Side-chain swaps in a nanobody against a PilZ domain-containing protein

The nanobody covered a patch of strands and loops on its target, a PilZ domain-containing protein, where exposed hydrophobic side chains lay among polar groups. Nothing was tested at the bench: all structures and effects on binding were computed.

Target sequence: MHIGQDTQQRDDRRAHRKSVESTEPVINVITGLSMGHIGNMSRTGVMLIGATRPDSNAIYQIILPLPLKNGTTLNIEVGVQEQWHDQAASTDQYWVGYRIVAISDEDHARLQNWLELPE

Starting nanobody: QVQLQESGGGLVQAGGSLRLSCAASGSTSGIINMGWYRQAPGKEREFVATINSRGGTDYADSVKGRFTISRDNAKNTVYLQMNSLKPEDTAVYYCAVLARESPSSSTYISYWGQGTQVTVSS

The two are predicted to dock like this:
């Protein structure tokens, strides 16, 4: 079974997510406050973990702190839209899935390069 | 470019208090968020508290009700008042800011202090 670079293989690659162990906060650009920390990321989405429950389908402008192995952070700015949220077994934490709806060409290239780095 | 200088760490008995200070200097007009983070031996650095330019705050659950972050905007200085300290609060505490690189840039830079040790003895 050969799947070239068609839509199905592209969809499988979009399902692959890179886990992030850092708890550095994701900052809402407008408020300057934390929206949680990154749980995982892909080219098209990010899952955040934290105490914040977003409004359904709301759009946020955020700074994602992508950790580098040299101990520094690659900050990218993205517009994201809430897709789903779930409350952890404890009532003090949420998992929130966001779709990336806006990103500059420069930060898009930086994100793609970062995703290709080893975990 | 932002430079950060922390002070106020030290050794304190459980139940005691400390106040950390962090002064930001340099290109401070682009700062959108200032905060405190901590790292205990063998653990990942973790978020403690943040404050925005309008005084809005956020705290990690583990410190809510015990720690208070505040800011003197005229001095670009952030403080962390730490009360009811516990041995698990022992860590190196880092001041951090998130700032636009320049008014015309879409690049955001994280700046970190060198850290100040807080040790809470039982």
């Amino acid at each position: 079974m050969h799947i070239g670079q068609d839509t199905q293989q592209r969809d499988d690659r979009r399902a692959h997510r890179k886990s992030v162990e850092s708890t550095e906060p994701v900052i809402n650009v407008i408020t300057g406050l934390s929206m949680g920390h990154i749980g995982n990321m892909s080219r098209t989405g990010v899952m955040l973990i934290g105490a914040t429950r977003p409004d359904s389908n709301a759009i946020y402008q955020i700074i994602l702190p992508l950790p580098l192995k040299n101990g520094t952070t690659l900050n990218i700015e993205v517009g994201v839209q809430e897709q789903w949220h779930d409350q952890a077994a404890s009532t003090d934490q949420y998992w929130v899935g966001y779709r990336i709806v806006a990103i500059s060409d420069e930060d898009h290239a930086r994100l793609q390069n970062w995703l290709e780095l080893p975990e | 470019q932002v430079q950060l200088q922390e002070s106020g760490g030290g050794l304190v008995q459980a139940g005691g208090s400390l106040r950390l200070s962090c002064a930001a200097s340099g290109s401070t007009s682009g700062i959108i968020n200032m905060g405190w983070y901590r790292q205990a031996p063998g653990k990942e650095r973790e978020f403690v508290a943040t404050i925005n330019s309008r005084g809005g705050t956020d705290y990690a659950d583990s410190v809510k009700g015990r720690f208070t972050i505040s800011r003197d905007n005229a001095k670009n200085t952030v403080y962390l008042q730490m009360n009811s300290l516990k041995p698990e609060d022992t860590a190196v505490y880092y001041c951090a800011v998130l700032a636009r690189e320049s008014p015309s840039s879409s690049t955001y830079i994280s700046y970190w202090g060198q850290g100040t040790q807080v040790t809470v003895s039982s």

Residues were numbered sequentially along each chain, without an antibody scheme. At the start, the binder's CDR1 and CDR2 loops met the target around Gly32, its CDR3 reached target Ile27, Ile63, Asn75 and Glu77, and its framework lay against target Thr23 to Pro25.

Trial 1, Asn52→Ser in CDR2, was favored by the calculation. Asparagine had hydrogen-bonded to the backbone of target Thr31 and rested against Gly32; serine kept only the Gly32 contact. A small side chain may have suited this loop more than that bond did. The swap was kept.

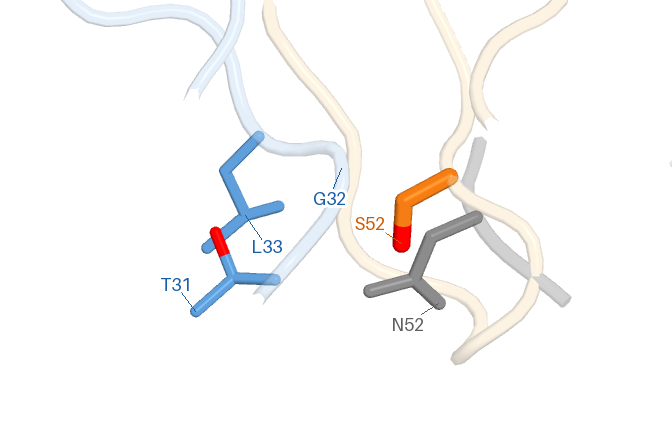
Asn52→Ser, with the old side chain in gray, the new one in orange, and target Thr31, Gly32 and Leu33 in blue. These views use one predicted model apiece and draw its polar contacts as dashes; the text goes by what most predictions agree on, which may be fewer bonds.

Trial 2, Thr50→Gly + Leu98→Trp, was predicted to be severely damaging. In CDR2, Thr50 had only grazed target Pro25 and Ser34, while Leu98 in CDR3 had nestled against target Ile27 and Ile63. The variant could not be placed reliably. Tryptophan may have been too bulky, or glycine too flexible.

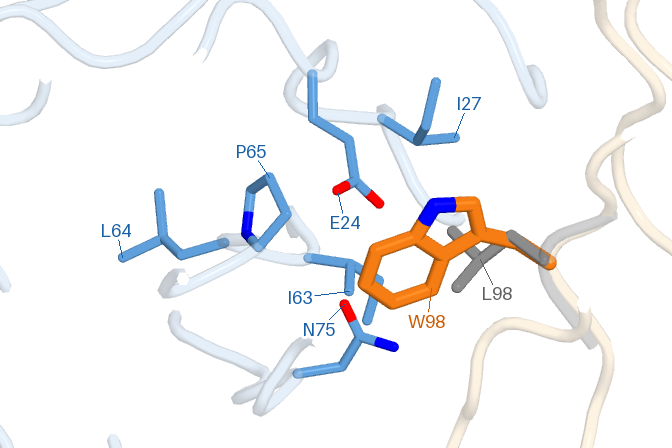
Leu98→Trp overlaid on the earlier design's pose, near target Ile27, Ile63 and Pro65.

With Ser110→Thr in CDR3, trial 3 made the modelled interaction stronger. Both residues hydrogen-bonded to target Asn75, so the contacts did not explain the gain, though threonine's extra methyl might have steadied the hydroxyl. Thr110 was carried forward.

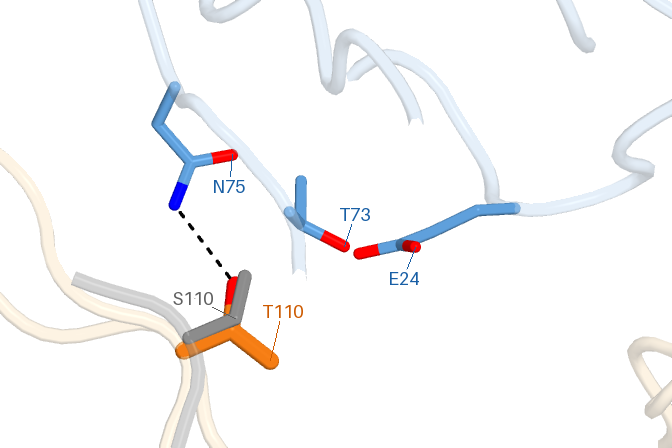
Ser110→Thr beside target Glu24, Thr73 and Asn75.

In trial 4, Tyr108→Gln in CDR3 was expected to hurt badly. Tyrosine had lain against target Val29 and Ile63, its backbone hydrogen-bonded to Asn75. Of these, glutamine kept only Ile63, adding a hydrogen bond to target Glu77. Binder Ile32 and Phe47 also lost their packing against target Ile27 and Thr23, respectively, suggesting a wider disturbance.

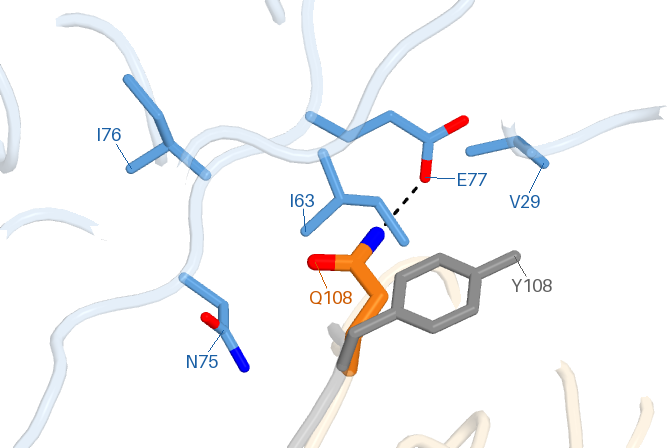
Tyr108→Gln among target Val29, Ile63, Asn75 and Glu77.

Trial 5 combined Ile109→Asn + Thr110→Phe in CDR3 and was strongly disfavored by the calculation. Ile109 had merely brushed target Asn75, to which Thr110 had hydrogen-bonded. No dependable binding geometry emerged. Phenylalanine lacked a hydroxyl for that bond, but either swap could have been responsible.

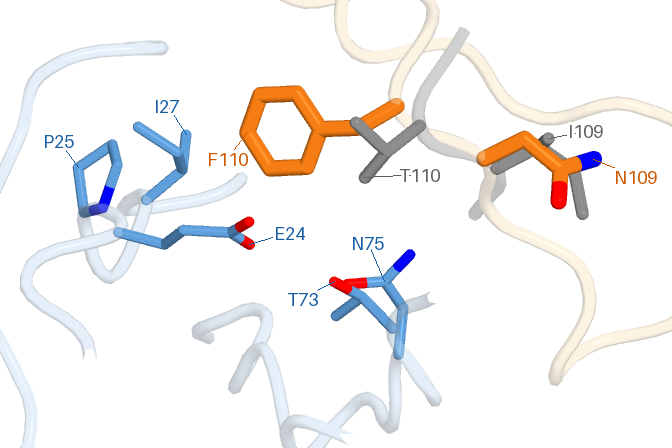
Ile109→Asn + Thr110→Phe with target Glu24, Thr73 and Asn75.

Ser52→Ala + Thr107→Phe, in trial 6, was predicted to stabilize the complex. Alanine touched target Gly32 and Leu33, as serine by then did. In CDR3, Thr107 had hardly reached target Arg110, whereas phenylalanine leaned on the target's helical Glu106 and Arg110. A ring can pack along the carbon stems of such charged residues, a plausible source of the gain, although neither swap was tested alone. Both entered the best design so far.

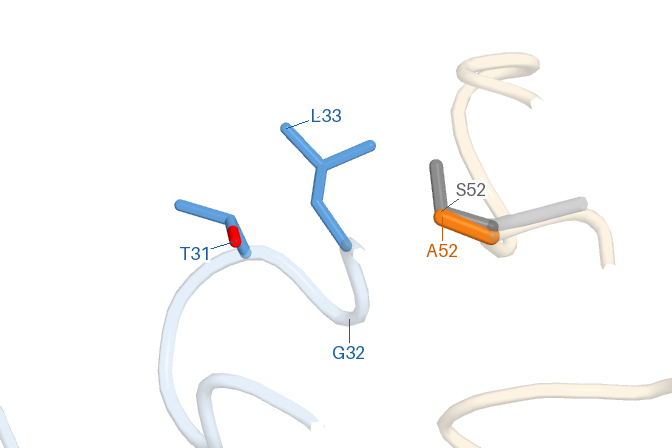
Ser52→Ala beside target Thr31, Gly32 and Leu33.

Trial 7, Tyr108→Arg, left the modelled interaction much weaker. Arginine preserved the contacts with target Ile63 and Asn75 and added a salt bridge to Glu77. However, binder Ile32 came off target Ile27, and hydrogen bonds from framework Arg45 and Phe47 to target Gly71 and Thr23 disappeared. The charge pair apparently could not compensate.

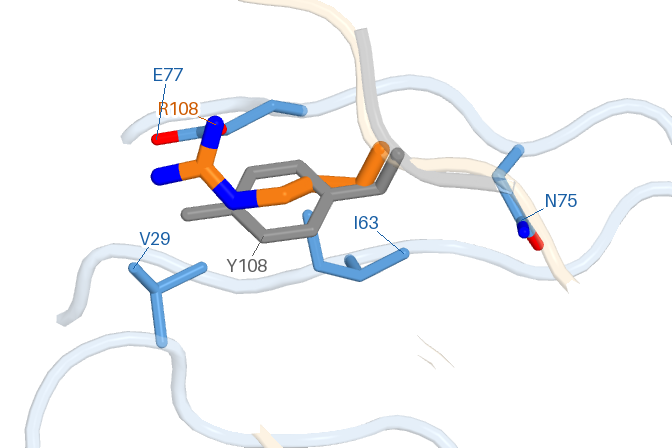
Tyr108→Arg among target Val29, Ile63, Asn75 and Glu77.

In trial 8, Gly56→Asp in CDR2 was predicted to destabilize the complex greatly. Glycine had scarcely met target Leu33; aspartate pressed against it, and binder Arg45 lost its bond to the backbone of target Gly71. Setting a charge against a hydrophobic side chain may have been costly, as may losing glycine's backbone freedom.

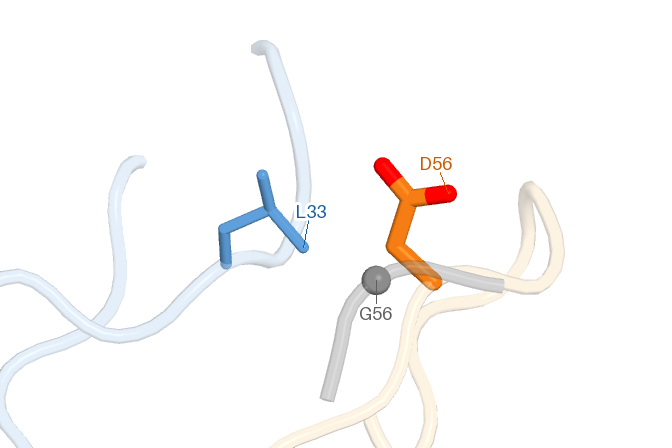
Gly56→Asp next to target Leu33.

Trial 9, Ala52→Asn + Ile109→Val, was heavily disfavored by the calculation. Alanine had sat against target Gly32 and Leu33, with Ile109 at the edge of target Asn75, but the variant's placement was uncertain. Asn52 had been accommodated in the starting design, so its return did not readily explain so large a drop.

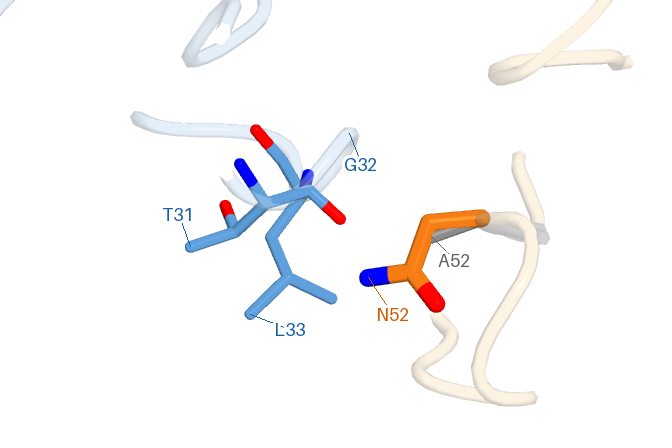
Ala52→Asn overlaid on the earlier design's pose, beside target Thr31, Gly32 and Leu33.

Ile32→Tyr + Phe107→Leu, trial 10, was expected to hurt considerably. Ile32 in CDR1 had contacted target Ile27, and Phe107 the target helix. Without a trustworthy model of the new complex, crowding by tyrosine and loss of the phenyl ring both remained possible causes.

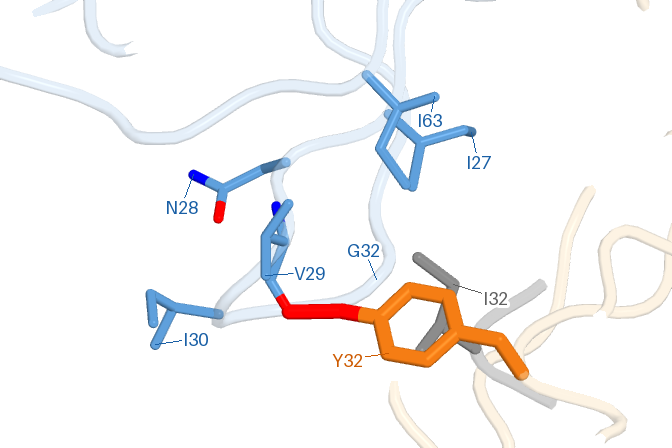
Ile32→Tyr near target Ile27, Val29, Gly32 and Ile63.

Trial 11 introduced Tyr108→Leu, which was predicted to be very damaging. Leucine touched target Ile63 and Glu77 but lost the backbone bond to Asn75. Binder Arg100 gained a salt bridge to target Glu77, yet binder Ile32, Arg45 and Phe47 suffered the same losses as in trial 7. Hydrophobicity alone seemed insufficient here.

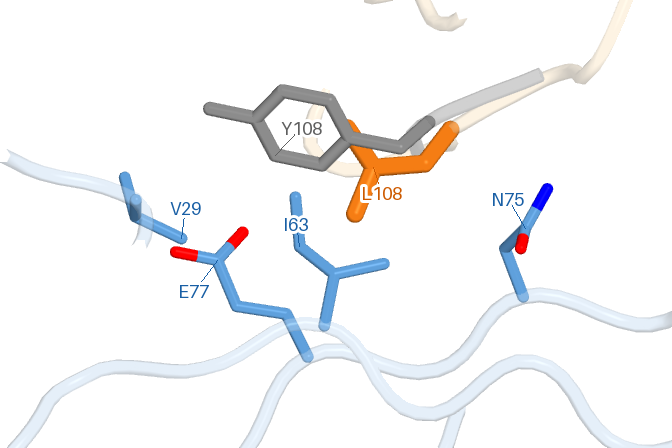
Tyr108→Leu among target Val29, Ile63, Asn75 and Glu77.

After Ile32→Asn in trial 12, the modelled interaction became far weaker. Isoleucine had made a nonpolar contact with target Ile27, and the variant found no convincing position. A polar amide was probably a poor partner for that hydrocarbon surface.

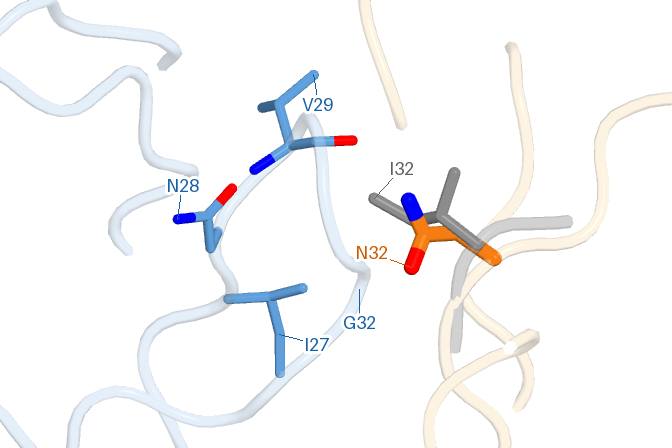
Ile32→Asn overlaid on the earlier design's pose, near target Ile27, Asn28, Val29 and Gly32.

Trial 13, Ser106→Glu + Tyr108→His in CDR3, was disfavored by the calculation. Ser106 had skimmed target Glu77; the new glutamate approached the like charge of the target's own Glu106. Histidine retained tyrosine's contacts with target Ile63 and Asn75, though binder Ile32 left target Ile27. The setback was milder than with the earlier Tyr108 swaps, hinting that a flat ring mattered, but the paired effects could not be separated.

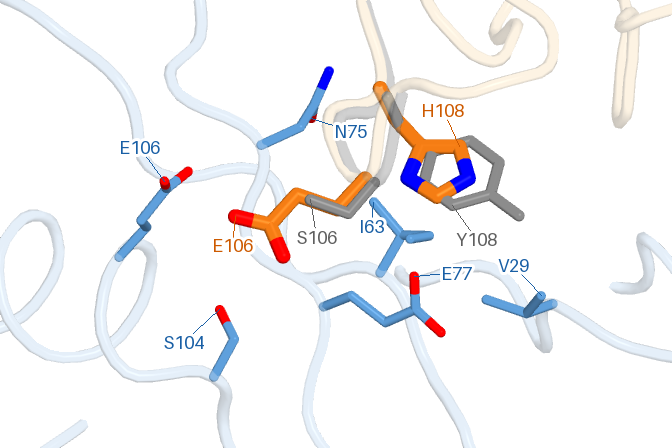
Ser106→Glu + Tyr108→His with target Ile63, Asn75, Glu77 and Glu106.

In trial 14, Asp58→Glu in CDR2 was expected to hurt. Both side chains rested against target Ser34, but only aspartate hydrogen-bonded to it. With the charge unchanged, the extra methylene probably put the carboxylate out of position.

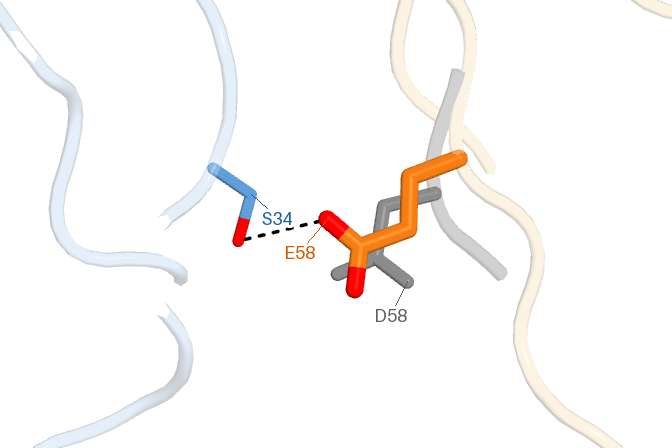
Asp58→Glu next to target Ser34.

Leu98→Asp, in trial 15, was predicted to destabilize the complex severely. Leucine had covered target Ile27 and Ile63, whereas the variant yielded no reliable arrangement. Burying a carboxylate there would likely have stripped it of water without supplying a polar partner.

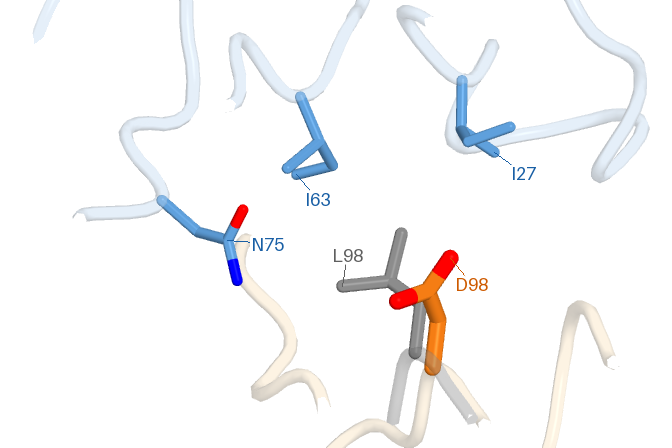
Leu98→Asp overlaid on the earlier design's pose, near target Ile27, Ile63 and Asn75.

Trial 16, Leu98→Ile, made the modelled interaction much weaker. Isoleucine held target Ile27 but no longer reached Ile63, even as binder Tyr108 gained contact with target Val29. Because the two residues are isomers, the result pointed to shape, with leucine's more distant branch spanning the patch better.

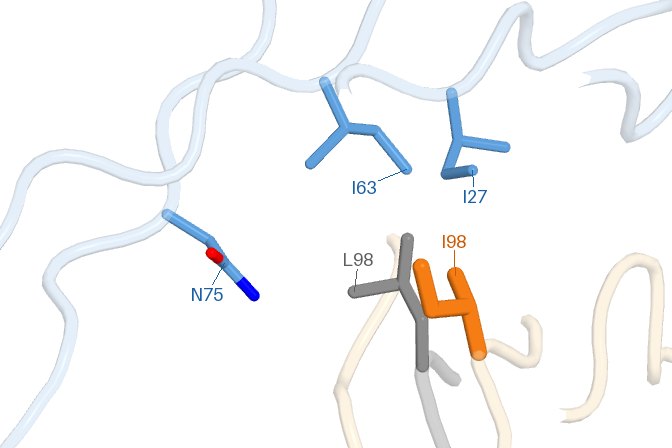
Leu98→Ile near target Ile27, Ile63 and Asn75.

Trial 17 paired Asp58→Gln + Leu98→Val and was strongly disfavored by the calculation. Glutamine touched target Leu33 as well as Ser34, now bonding to the latter's backbone. Valine, like isoleucine, kept target Ile27 and missed Ile63. Binder Arg54 and Thr110 gained hydrogen bonds to target Ile30 and Glu24, but framework Tyr37, Arg45 and Phe47 lost contacts. Shorter reach at position 98 plausibly contributed.

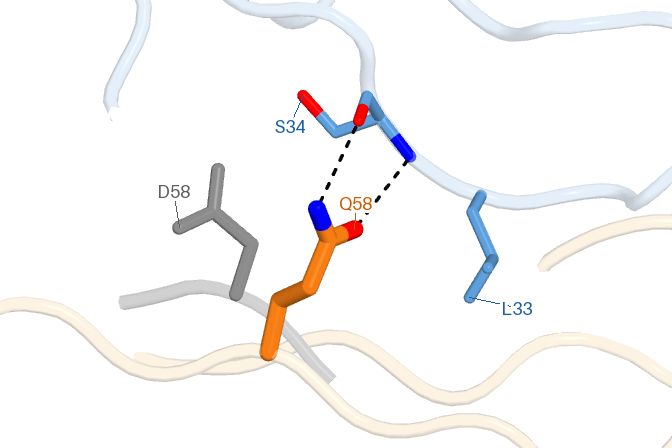
Asp58→Gln beside target Leu33 and Ser34.

In trial 18, Asn33→Trp in CDR1 was predicted to be highly damaging. Asparagine had tucked against target Ile27 and hydrogen-bonded to the backbone of Gly32. The variant could not be positioned with confidence, perhaps because the large indole did not fit.

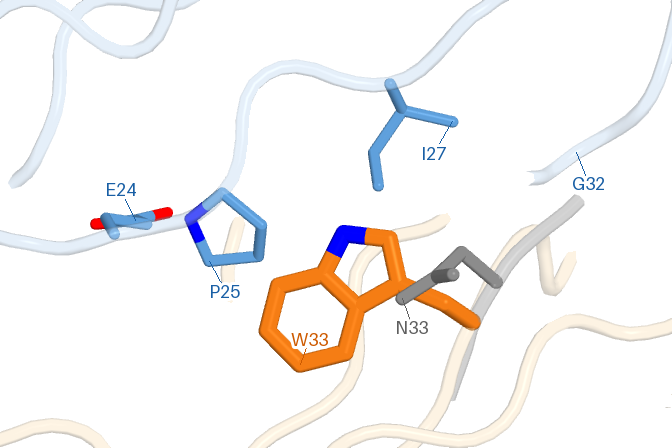
Asn33→Trp near target Glu24, Pro25, Ile27 and Gly32.

The best design overall came from trial 6 and carried Asn52→Ala + Thr107→Phe + Ser110→Thr. The calculation favored it greatly over the start, with moderate confidence in its predicted interface.

Final nanobody: QVQLQESGGGLVQAGGSLRLSCAASGSTSGIINMGWYRQAPGKEREFVATIASRGGTDYADSVKGRFTISRDNAKNTVYLQMNSLKPEDTAVYYCAVLARESPSSSFYITYWGQGTQVTVSS

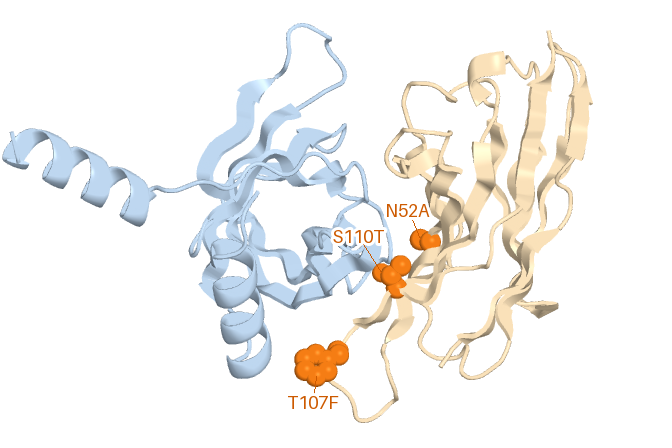
The final complex, with the target in pale blue, the binder in pale orange and side chains that differ from the start as orange spheres.

Against this target, the predictions favored closely fitted hydrophobic cover for Ile27 and Ile63, supplied by binder Ile32, Leu98 and the aromatic Tyr108. Around that core they favored compact hydrogen-bonding residues: binder Asn33, Asp58 and Thr110, facing target Gly32, Ser34 and Asn75, respectively. A small residue at binder position 52 was preferred, and alanine there was favored together with phenylalanine at 107 against the target helix. Framework Tyr37, Arg45 and Phe47 completed the modelled interface.

The predictions argued against charge or altered branching at binder position 98, replacing Tyr108, a small polar residue at 32, bulk at 33, aspartate at 56 and a longer side chain at 58. New polar contacts with target Glu77 never made up for the accompanying losses, so the calculation favored preserving the existing packing and backbone hydrogen bonds over adding a salt bridge.